# How mutations shape an antibody against a DUF1476 protein

The starting design is an antibody Fv that sits against helices and adjoining loops of a DUF1476 domain-containing protein. All structures and binding outcomes here are computed, not measured.

Target sequence: MTTTFDERERAAERRFVQEEEARFHARNRRNRLLATWACERMRLTGTAAEGYVMSFAEGAVVTNDETLIARLQSDLKAAGIEATVDRLRTEMTRCAALAQAERRVEVALDQGTFV

Starting design: VH: EVQLVESGGGLVQPGGSLRLSCAASGFTFSYYPMNWVRQAPGKGLEWVGEIGNKLLNYTTHYAESVKGRFTISRDDSKNSLYLQMNSLKTEDTAVYYCARMVLELLYNGRLSYGLDPWGQGTTVTVSS VL: DIVMTQTPLSLSVTPGQPASISCKSSQSLVDKLGNILLNWVLQKPGQSPQRLIYEVSKRDSGVPDRFSGSGSGTDFTLKISRVEAEDVGVYYCMQNVKGITFGQGTKLEIK

Predicted starting complex, target first:
């Protein structure tokens, strides 16, 4: 009885940890996609683009999405690009959807569900 | 109010030199690429060249008709754009406009590019 | 270089009647990010040029809705549904894919 009950609890904990890791990785991937999208508009390439993506992703770990959008708007403005908050939120949502779709495919491949 | 005001036009002889200035106000000048456009008497608009902002390392590009003779520069601390014109020819006679390049991210995710605003122009006459 | 060809070069219109200006480019004005880099510029008599239409069809602030732009790729059109006396001037199409190139201009007059 205790062993069976313990196995159920451990399975739930493993599932929760995997889901939290997936959300963290998806958000990080979203932010990198968004920063890359911004680099294309600002015409950053090479080392400058890599540096921007890294700086944006690192800053994003400790900030909420509205603060990230405000930073992105400010970065674009300093590059001469006017952008509304609503448009940037829409792009963030698109990047989030892409990151989640990538994660679902990775999970399905790891589980062998394409047999 | 966003404004661009050109100055420094005048009469010069062929082979001479002239420096035009464009004073910017009402916006953060350092954010924007800038352009020179000219219009010969009775003719259409002709692009002269562009200069990028600091992010673009102030990269310049020129129309073939002026390459090697004209130099665009800017001083962001003075909100000023410059056009140095050397080896002037009679065909350089024109009204010279400065114009700000603005970019806007549209709701469809595309960037628009446009020259807005334009200055009032300064006249350069190259004549013997 | 990208060549911009406008037709007609001159247009005389009775007030209240429509006008249409064509602009053709020698190359596609769509860049690698999908931007369509075609603008329309108006120069009224005795004035400096001003932006009228950007991104093919977007009116600049304060431009009346009787102005509309359309087109794709290499073929673009500016239409004025009902010409008014204040619409006189020279209309230029402009590309910004490689440097900047203007069309020859279309002079709009009231007859």
């Amino acid at each position: 009885m205790t062993t069976t009950f313990d196995e159920r609890e451990r399975a739930a904990e493993r599932r929760f940890v995997q889901e939290e890791e997936a959300r963290f990785h998806a958000r990080n991937r979203r932010n990198r996609l968004l920063a890359t999208w911004a680099c294309e508009r600002m015409r950053l390439t090479g080392t400058a683009a890599e540096g921007y993506v890294m700086s944006f992703a690192e800053g994003a770990v400790v900030t909420n999405d509205e603060t990230l959008i405000a930073r992105l708007q400010s970065d674009l403005k300093a590059a001469g690009i006017e952008a509304t908050v609503d448009r940037l939120r829409t792009e963030m949502t698109r990047c989030a959807a892409l990151a989640q779709a990538e994660r679902r495919v990775e999970v399905a491949l790891d589980q062998g569900t394409f047999v | 109010e966003v404004q661009l005001v050109e100055s420094g036009g005048g009469l010069v002889q062929p082979g001479g030199s002239l420096r035009l200035s464009c004073a910017a106000s009402g916006f953060t000048f350092s954010y924007y690429p800038m352009n020179w456009v000219r219009q010969a008497p009775g003719k259409g608009l002709e692009w002269v060249g562009e200069i990028g902002n600091k992010l673009l390392n102030y990269t310049t590009h020129y129309a073939e008709s002026v390459k090697g003779r004209f130099t665009i520069s800017r001083d962001d601390s003075k909100n000023s754009l410059y056009l140095q014109m050397n080896s002037l020819k009679t065909e350089d006679t024109a009204v010279y406009y400065c114009a700000r390049m603005v970019l806007e991210l549209l709701y469809n995710g595309r960037l628009s590019y446009g020259l807005d605003p334009w200055g009032q122009g300064t006249t350069v006459t190259v004549s013997s | 270089d990208i060549v911009m060809t406008q037709t007609p070069l001159s247009l005389s219109v009775t007030p209240g009647q429509p006008a249409s200006i064509s602009c053709k480019s020698s190359q596609s004005l769509v860049d690698k990010l999908g931007n369509i880099l075609l603008n329309w510029v108006l120069q009224k008599p005795g004035q400096s040029p001003q932006r009228l239409i950007y991104e093919v069809s977007k009116r600049d602030s304060g431009v009346p809705d009787r102005f509309s732009g359309s087109g794709s790729g290499t073929d673009f059109t500016l239409k004025i549904s009902r010409v008014e006396a204040e619409d006189v001037g020279v209309y230029y199409c402009m590309q910004n894919v490689k440097g900047i190139t203007f069309g020859q201009g279309t002079k709009l007059e009231i007859k």

Binder residues are marked HC (heavy chain) or LC (light chain), and unmarked residues belong to the target. Numbering is sequential along each chain.

CDR-H3 forms backbone hydrogen bonds with the target's Gly80 and Glu82 and rests HC Leu105 against Trp37. CDR-H1 meets Lys77 and Ala78, CDR-H2 covers Met42 through Leu44, and LC Leu33 reaches Glu40. Each step is compared with the baseline, the best design so far.

## Step 1: HC Leu105 to Phe

How does HC Leu105 to Phe affect recognition of the target?

Result: Predicted recognition suffers greatly. The leucine nestles against Trp37, Ala83 and Arg87, with a backbone hydrogen bond to Glu82. The variant has no reliable pose, perhaps because the ring fits this site poorly.

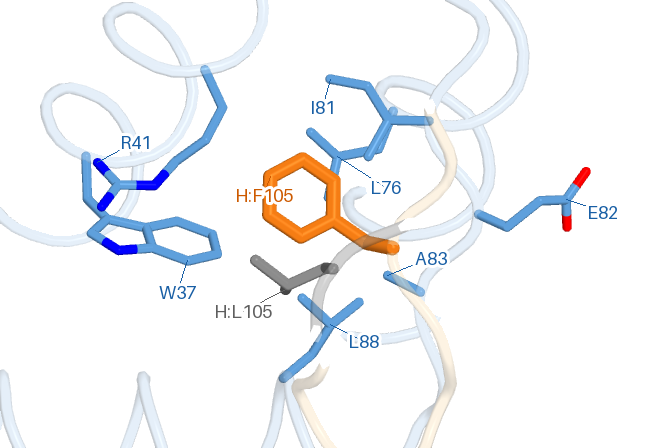
HC Leu105 to Phe, overlaid on the baseline pose near Trp37 and Ala83, with the old side chain gray, the new one orange and target residues blue. In every panel, a dashed line is a polar contact in that particular model; the discussion ignores those that don't recur across predictions.

## Step 2: HC Asn53 to Leu

Does HC Asn53 to Leu help or hurt?

Result: It hurts predicted binding badly. Asparagine only grazes Ala78, Ala79 and Gly80, yet leucine leaves the pose uncertain. A small polar group may better suit this stretch of target backbone.

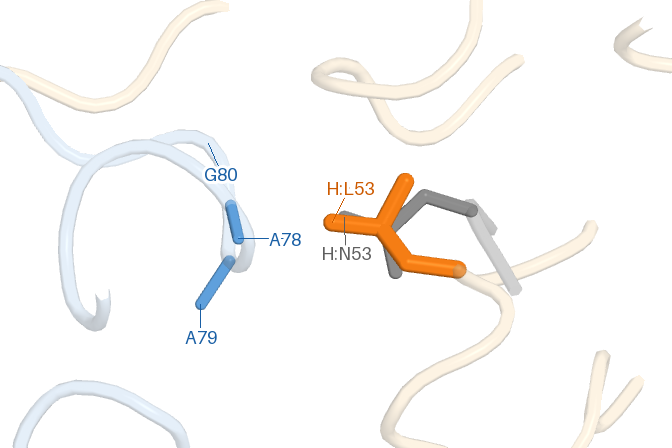
HC Asn53 to Leu beside Ala78, Ala79 and Gly80.

## Step 3: HC Leu111 to Glu

What's the binding verdict on HC Leu111 to Glu?

Result: Unfavorable, with much weaker binding predicted. Leucine lies against Arg41, and glutamate yields no convincing complex despite its complementary charge. The position probably needs nonpolar contact with the arginine's stem.

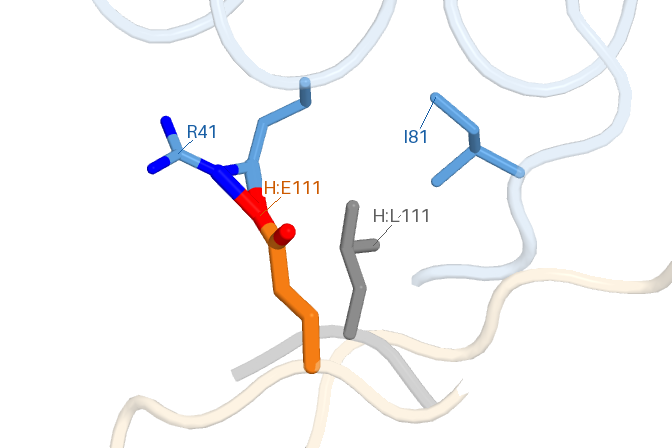
HC Leu111 to Glu near Arg41 and Ile81.

## Step 4: HC Tyr31 to Leu, Tyr32 to Met and Tyr107 to Phe

With these three tyrosines replaced, does the binder become less sticky?

Result: Yes, far less sticky in the prediction. In the baseline, HC Tyr31 contacts Lys77, Ala78 and Gly80, HC Tyr32 meets Gly80 and hydrogen-bonds to Glu82, and HC Tyr107 skims Thr84 and Arg87. The variant cannot be placed confidently, and no single mutation can be blamed.

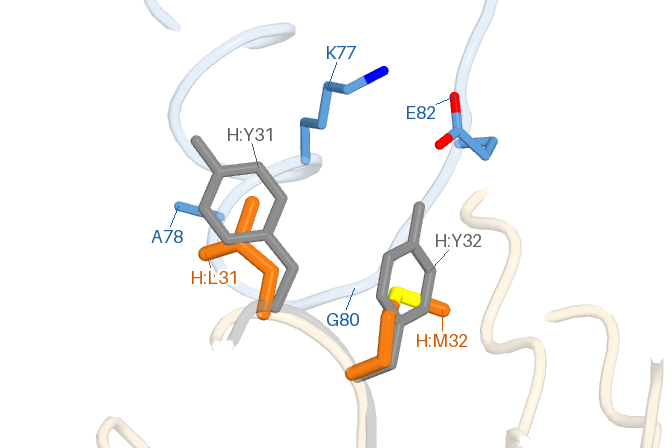
HC Tyr31 to Leu and HC Tyr32 to Met, overlaid on the baseline pose near Lys77, Ala78, Gly80 and Glu82.

## Step 5: HC Glu104 to Tyr

Imagine changing only HC Glu104 to Tyr. How would affinity compare?

Result: Predicted affinity is roughly unchanged. Tyrosine rests on Glu82, which glutamate hardly reaches, and HC Leu111 gains contact with Ile81. The extra packing brings no clear benefit, so the baseline stays.

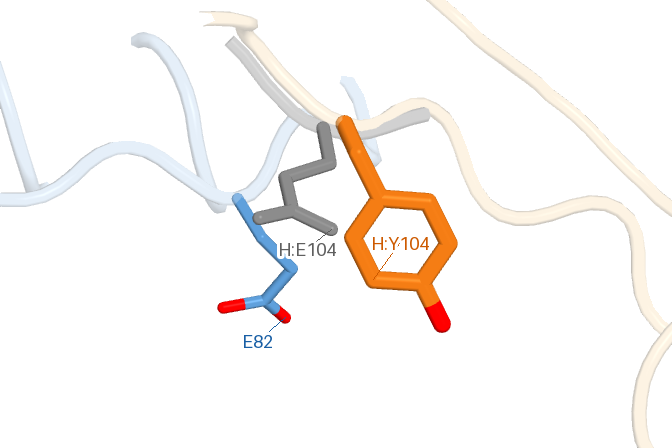
HC Glu104 to Tyr beside Glu82.

## Step 6: LC Leu33 to His

What does LC Leu33 to His do to recognition?

Result: Modelled recognition suffers severely. Leucine leans on Glu40, whereas histidine gives no dependable pose. A polar ring may be a poor substitute for aliphatic packing against this helix.

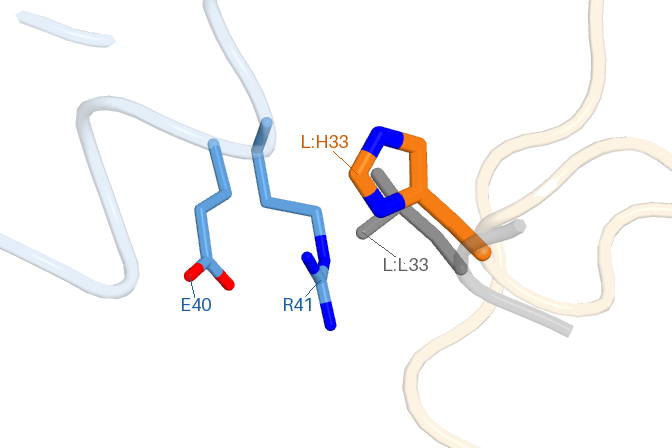
LC Leu33 to His near Glu40 and Arg41.

## Step 7: HC Tyr31 to Ile, Leu55 to Glu and Leu105 to Thr

Does this combination help or hurt?

Result: It hurts greatly in the prediction, leaving no credible pose. Three packing sites change together: HC Tyr31 on Lys77 and Ala78, HC Leu55 on Met42, Leu44 and Ala79, and HC Leu105 around Trp37. Added polarity at nonpolar patches is a plausible cause, but the effects cannot be separated.

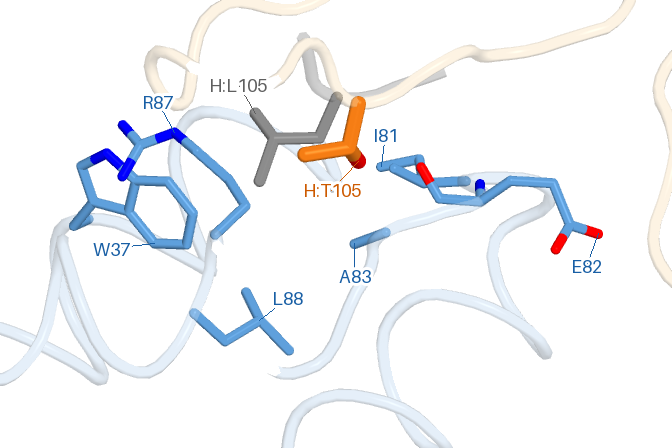
HC Leu105 to Thr, overlaid on the baseline pose near Trp37, Ala83 and Arg87.

## Step 8: HC Leu106 to Asp

What's the verdict on HC Leu106 to Asp?

Result: Unfavorable, with far weaker binding expected. The leucine hydrogen-bonds to Arg87 through its backbone, which aspartate could also do, yet the pose becomes unreliable. The contacts do not explain this loss.

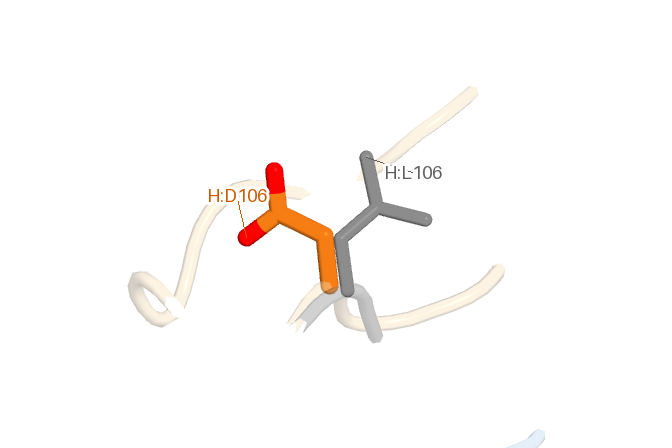
HC Leu106 to Asp, with no target residue close enough to be drawn.

## Step 9: HC Leu103 to Ile

Does HC Leu103 to Ile make the binder less sticky?

Result: No, it is predicted to be much stickier, and this becomes the baseline. Isoleucine keeps the packing against Ile81 and the backbone bond to Glu82, but loses the one to Gly80. The contacts do not explain the gain, though a β-branched side chain may favor the extended backbone suited to such pairing.

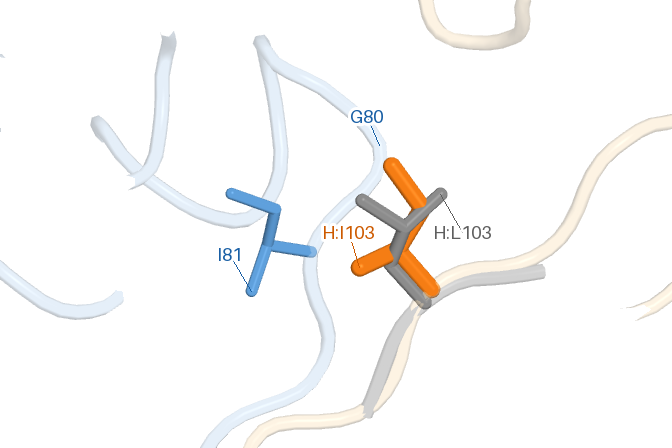
HC Leu103 to Ile beside Gly80 and Ile81.

## Step 10: HC Leu55 to Val

If only HC Leu55 changes to Val, how does affinity compare?

Result: Computed affinity is comparable, and the baseline stays. The shorter valine gives up Met42 but holds Leu44 and Ala79, while HC Tyr107 gains a backbone bond to Arg87. Reaching Met42 appears dispensable.

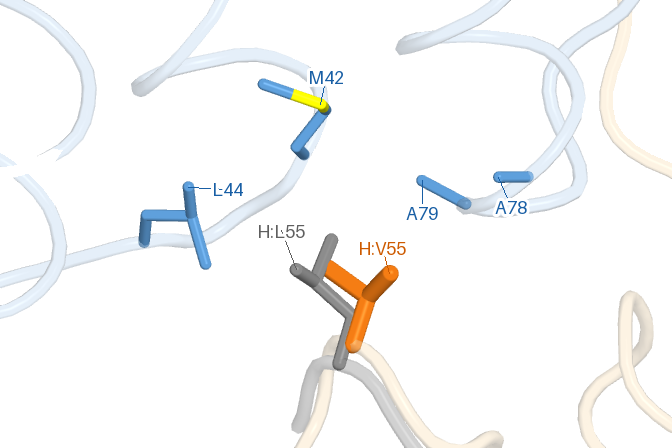
HC Leu55 to Val near Met42, Leu44 and Ala79.

## Step 11: HC Gly109 to Asp

How does recognition respond to HC Gly109 to Asp?

Result: Predicted recognition falls sharply. Glycine brushes Arg41 and Arg87, but aspartate finds no trustworthy pose despite those positive neighbors. The loop may need glycine's small size or backbone freedom.

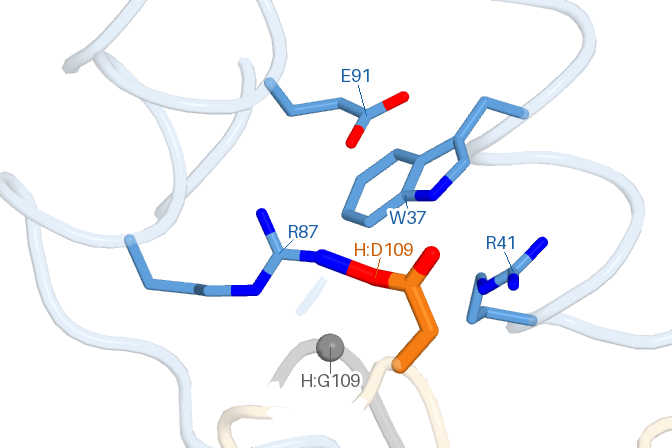
HC Gly109 to Asp among Trp37, Arg41, Arg87 and Glu91.

## Step 12: HC Leu106 to Gln, Asn108 to Tyr and Gly109 to Tyr

Do these CDR-H3 mutations help or hurt?

Result: They hurt modelled binding greatly. All three original residues lie by Arg87, with HC Leu106 bonding to it through the backbone, and the variant's placement is uncertain. Losing the glycine may again matter, although this step does not isolate it.

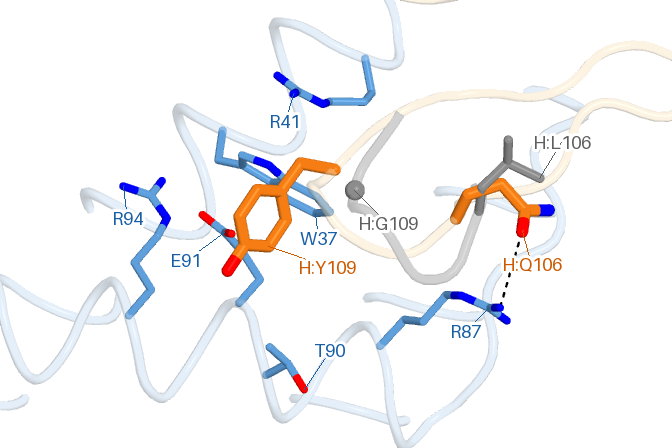
HC Gly109 to Tyr and HC Leu106 to Gln near Trp37, Arg41, Arg87 and Glu91.

## Step 13: HC Tyr31 to Ile, Gly109 to Trp and Tyr113 to Ile

What's the binding verdict on this trio?

Result: Unfavorable, with much weaker binding computed. The baseline has HC Tyr31 against Lys77 and Ala78, HC Gly109 near Arg41 and Arg87, and HC Tyr113 just reaching Arg43. No convincing pose remains. Tryptophan may crowd the glycine site, but any of the three could contribute.

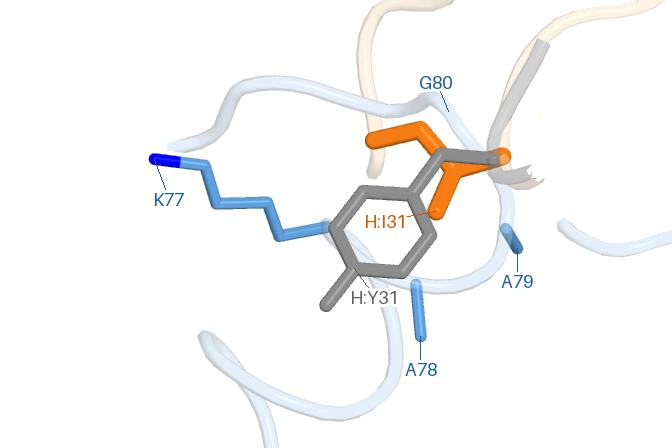
HC Tyr31 to Ile, overlaid on the baseline pose near Lys77 through Gly80.

## Step 14: LC Leu33 to His

With HC Ile103 now in place, does LC Leu33 to His make the binder less sticky?

Result: Yes, it is predicted to be far less sticky. Leucine here covers Glu40 and Arg41, while histidine keeps no steady target contact. New backbone bonds from HC Tyr107 to Arg87 and HC Gly109 to Arg41 apparently fail to compensate.

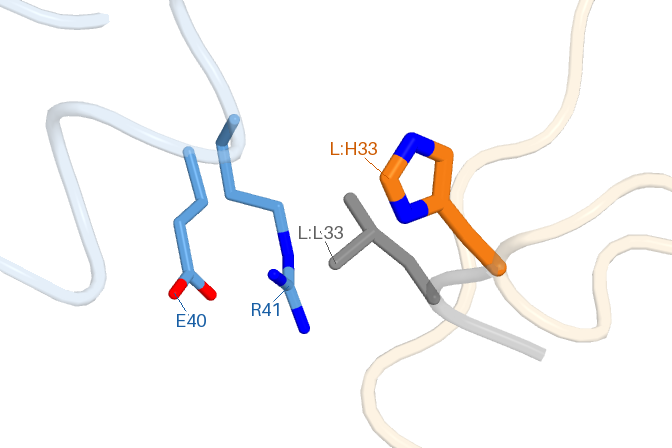
LC Leu33 to His beside Glu40 and Arg41.

## Step 15: HC Tyr31 to Ile

Imagine HC Tyr31 to Ile on its own. How would affinity compare?

Result: Predicted affinity is lower than the baseline's. Isoleucine still meets Lys77 and Ala78, but the backbone bond to Gly80 disappears, as does HC Tyr32's packing there. Tyrosine may hold CDR-H1 in a better position against this loop.

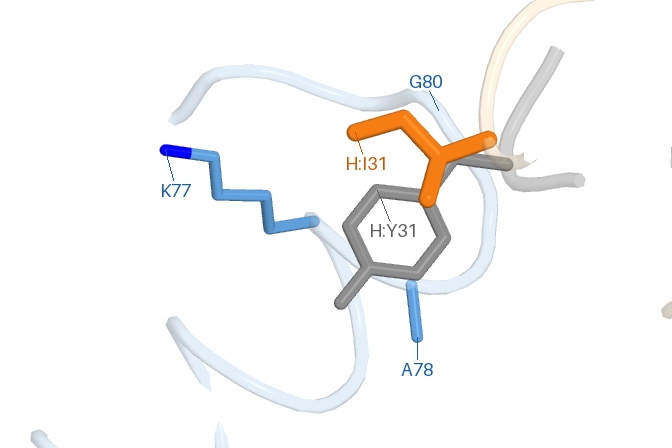
HC Tyr31 to Ile near Lys77, Ala78 and Gly80.

## Step 16: HC Tyr107 to Lys

What is the effect of HC Tyr107 to Lys on recognition?

Result: Predicted recognition improves, and the mutation joins the baseline. Both residues only graze Arg87, so the contacts leave the gain unexplained.

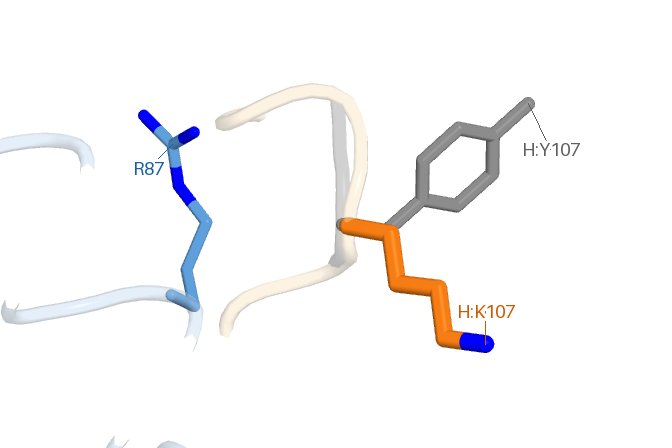
HC Tyr107 to Lys near Arg87.

## Step 17: HC Gly52 to Glu, Leu55 to Val and Asn108 to Trp

Does this set help or hurt?

Result: It helps predicted binding, and all three are kept. HC Glu52 forms a salt bridge with Arg43, where glycine has no steady contact. HC Val55 holds Leu44 and Ala79 but drops Met42, and HC position 108 has no lasting contact before or after.

Elsewhere, HC Asn53 shifts its hydrogen bond from the backbone of Ala79 to that of Ala78, and backbone bonds appear from HC Leu105 to Arg87 and HC Gly109 to Arg41. The salt bridge may contribute, but it is never tested alone.

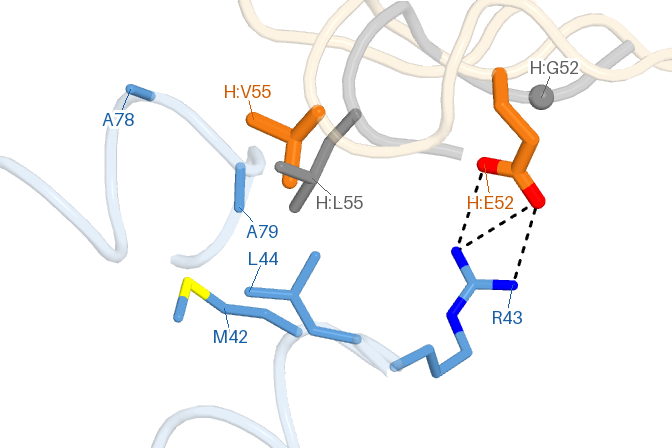
HC Leu55 to Val and HC Gly52 to Glu near Met42, Arg43, Leu44 and Ala79.

## Which design ranks best?

The step 17 design does, with far stronger predicted binding than the start. It carries HC Gly52 to Glu, Leu55 to Val, Leu103 to Ile, Tyr107 to Lys and Asn108 to Trp, and its interface is modelled with confidence.

Final design: VH: EVQLVESGGGLVQPGGSLRLSCAASGFTFSYYPMNWVRQAPGKGLEWVGEIENKVLNYTTHYAESVKGRFTISRDDSKNSLYLQMNSLKTEDTAVYYCARMVIELLKWGRLSYGLDPWGQGTTVTVSS VL: DIVMTQTPLSLSVTPGQPASISCKSSQSLVDKLGNILLNWVLQKPGQSPQRLIYEVSKRDSGVPDRFSGSGSGTDFTLKISRVEAEDVGVYYCMQNVKGITFGQGTKLEIK

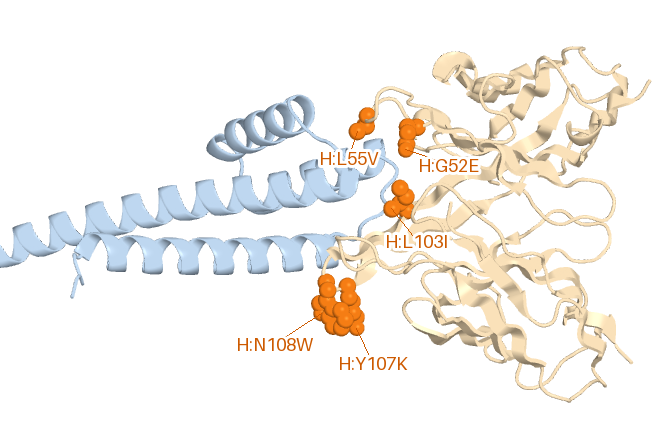
The final complex, with the target pale blue, the binder pale orange and side chains that differ from the start as orange spheres.

## What does this target want from a binder?

The predictions favor backbone pairing with the target's Gly80 to Glu82 loop, supported by tyrosine at HC 31 and isoleucine at HC 103. Around it they favor aliphatic packing: HC Leu105 on Trp37 and Ala83, HC Leu111 on Arg41, LC Leu33 on Glu40 and Arg41, and leucine or valine at HC 55 on Leu44 and Ala79.

They also favor asparagine at HC 53, leucine at HC 106, lysine at HC 107 and glycine at HC 109. In the best design, Arg43 meets both HC Leu56 and HC Glu52, though neither contribution is isolated.

The predictions argue against phenylalanine at HC 105, leucine at HC 53, histidine at LC 33 and acidic residues at HC 106, 109 or 111. A nearby target arginine is not reason enough to add a negative charge.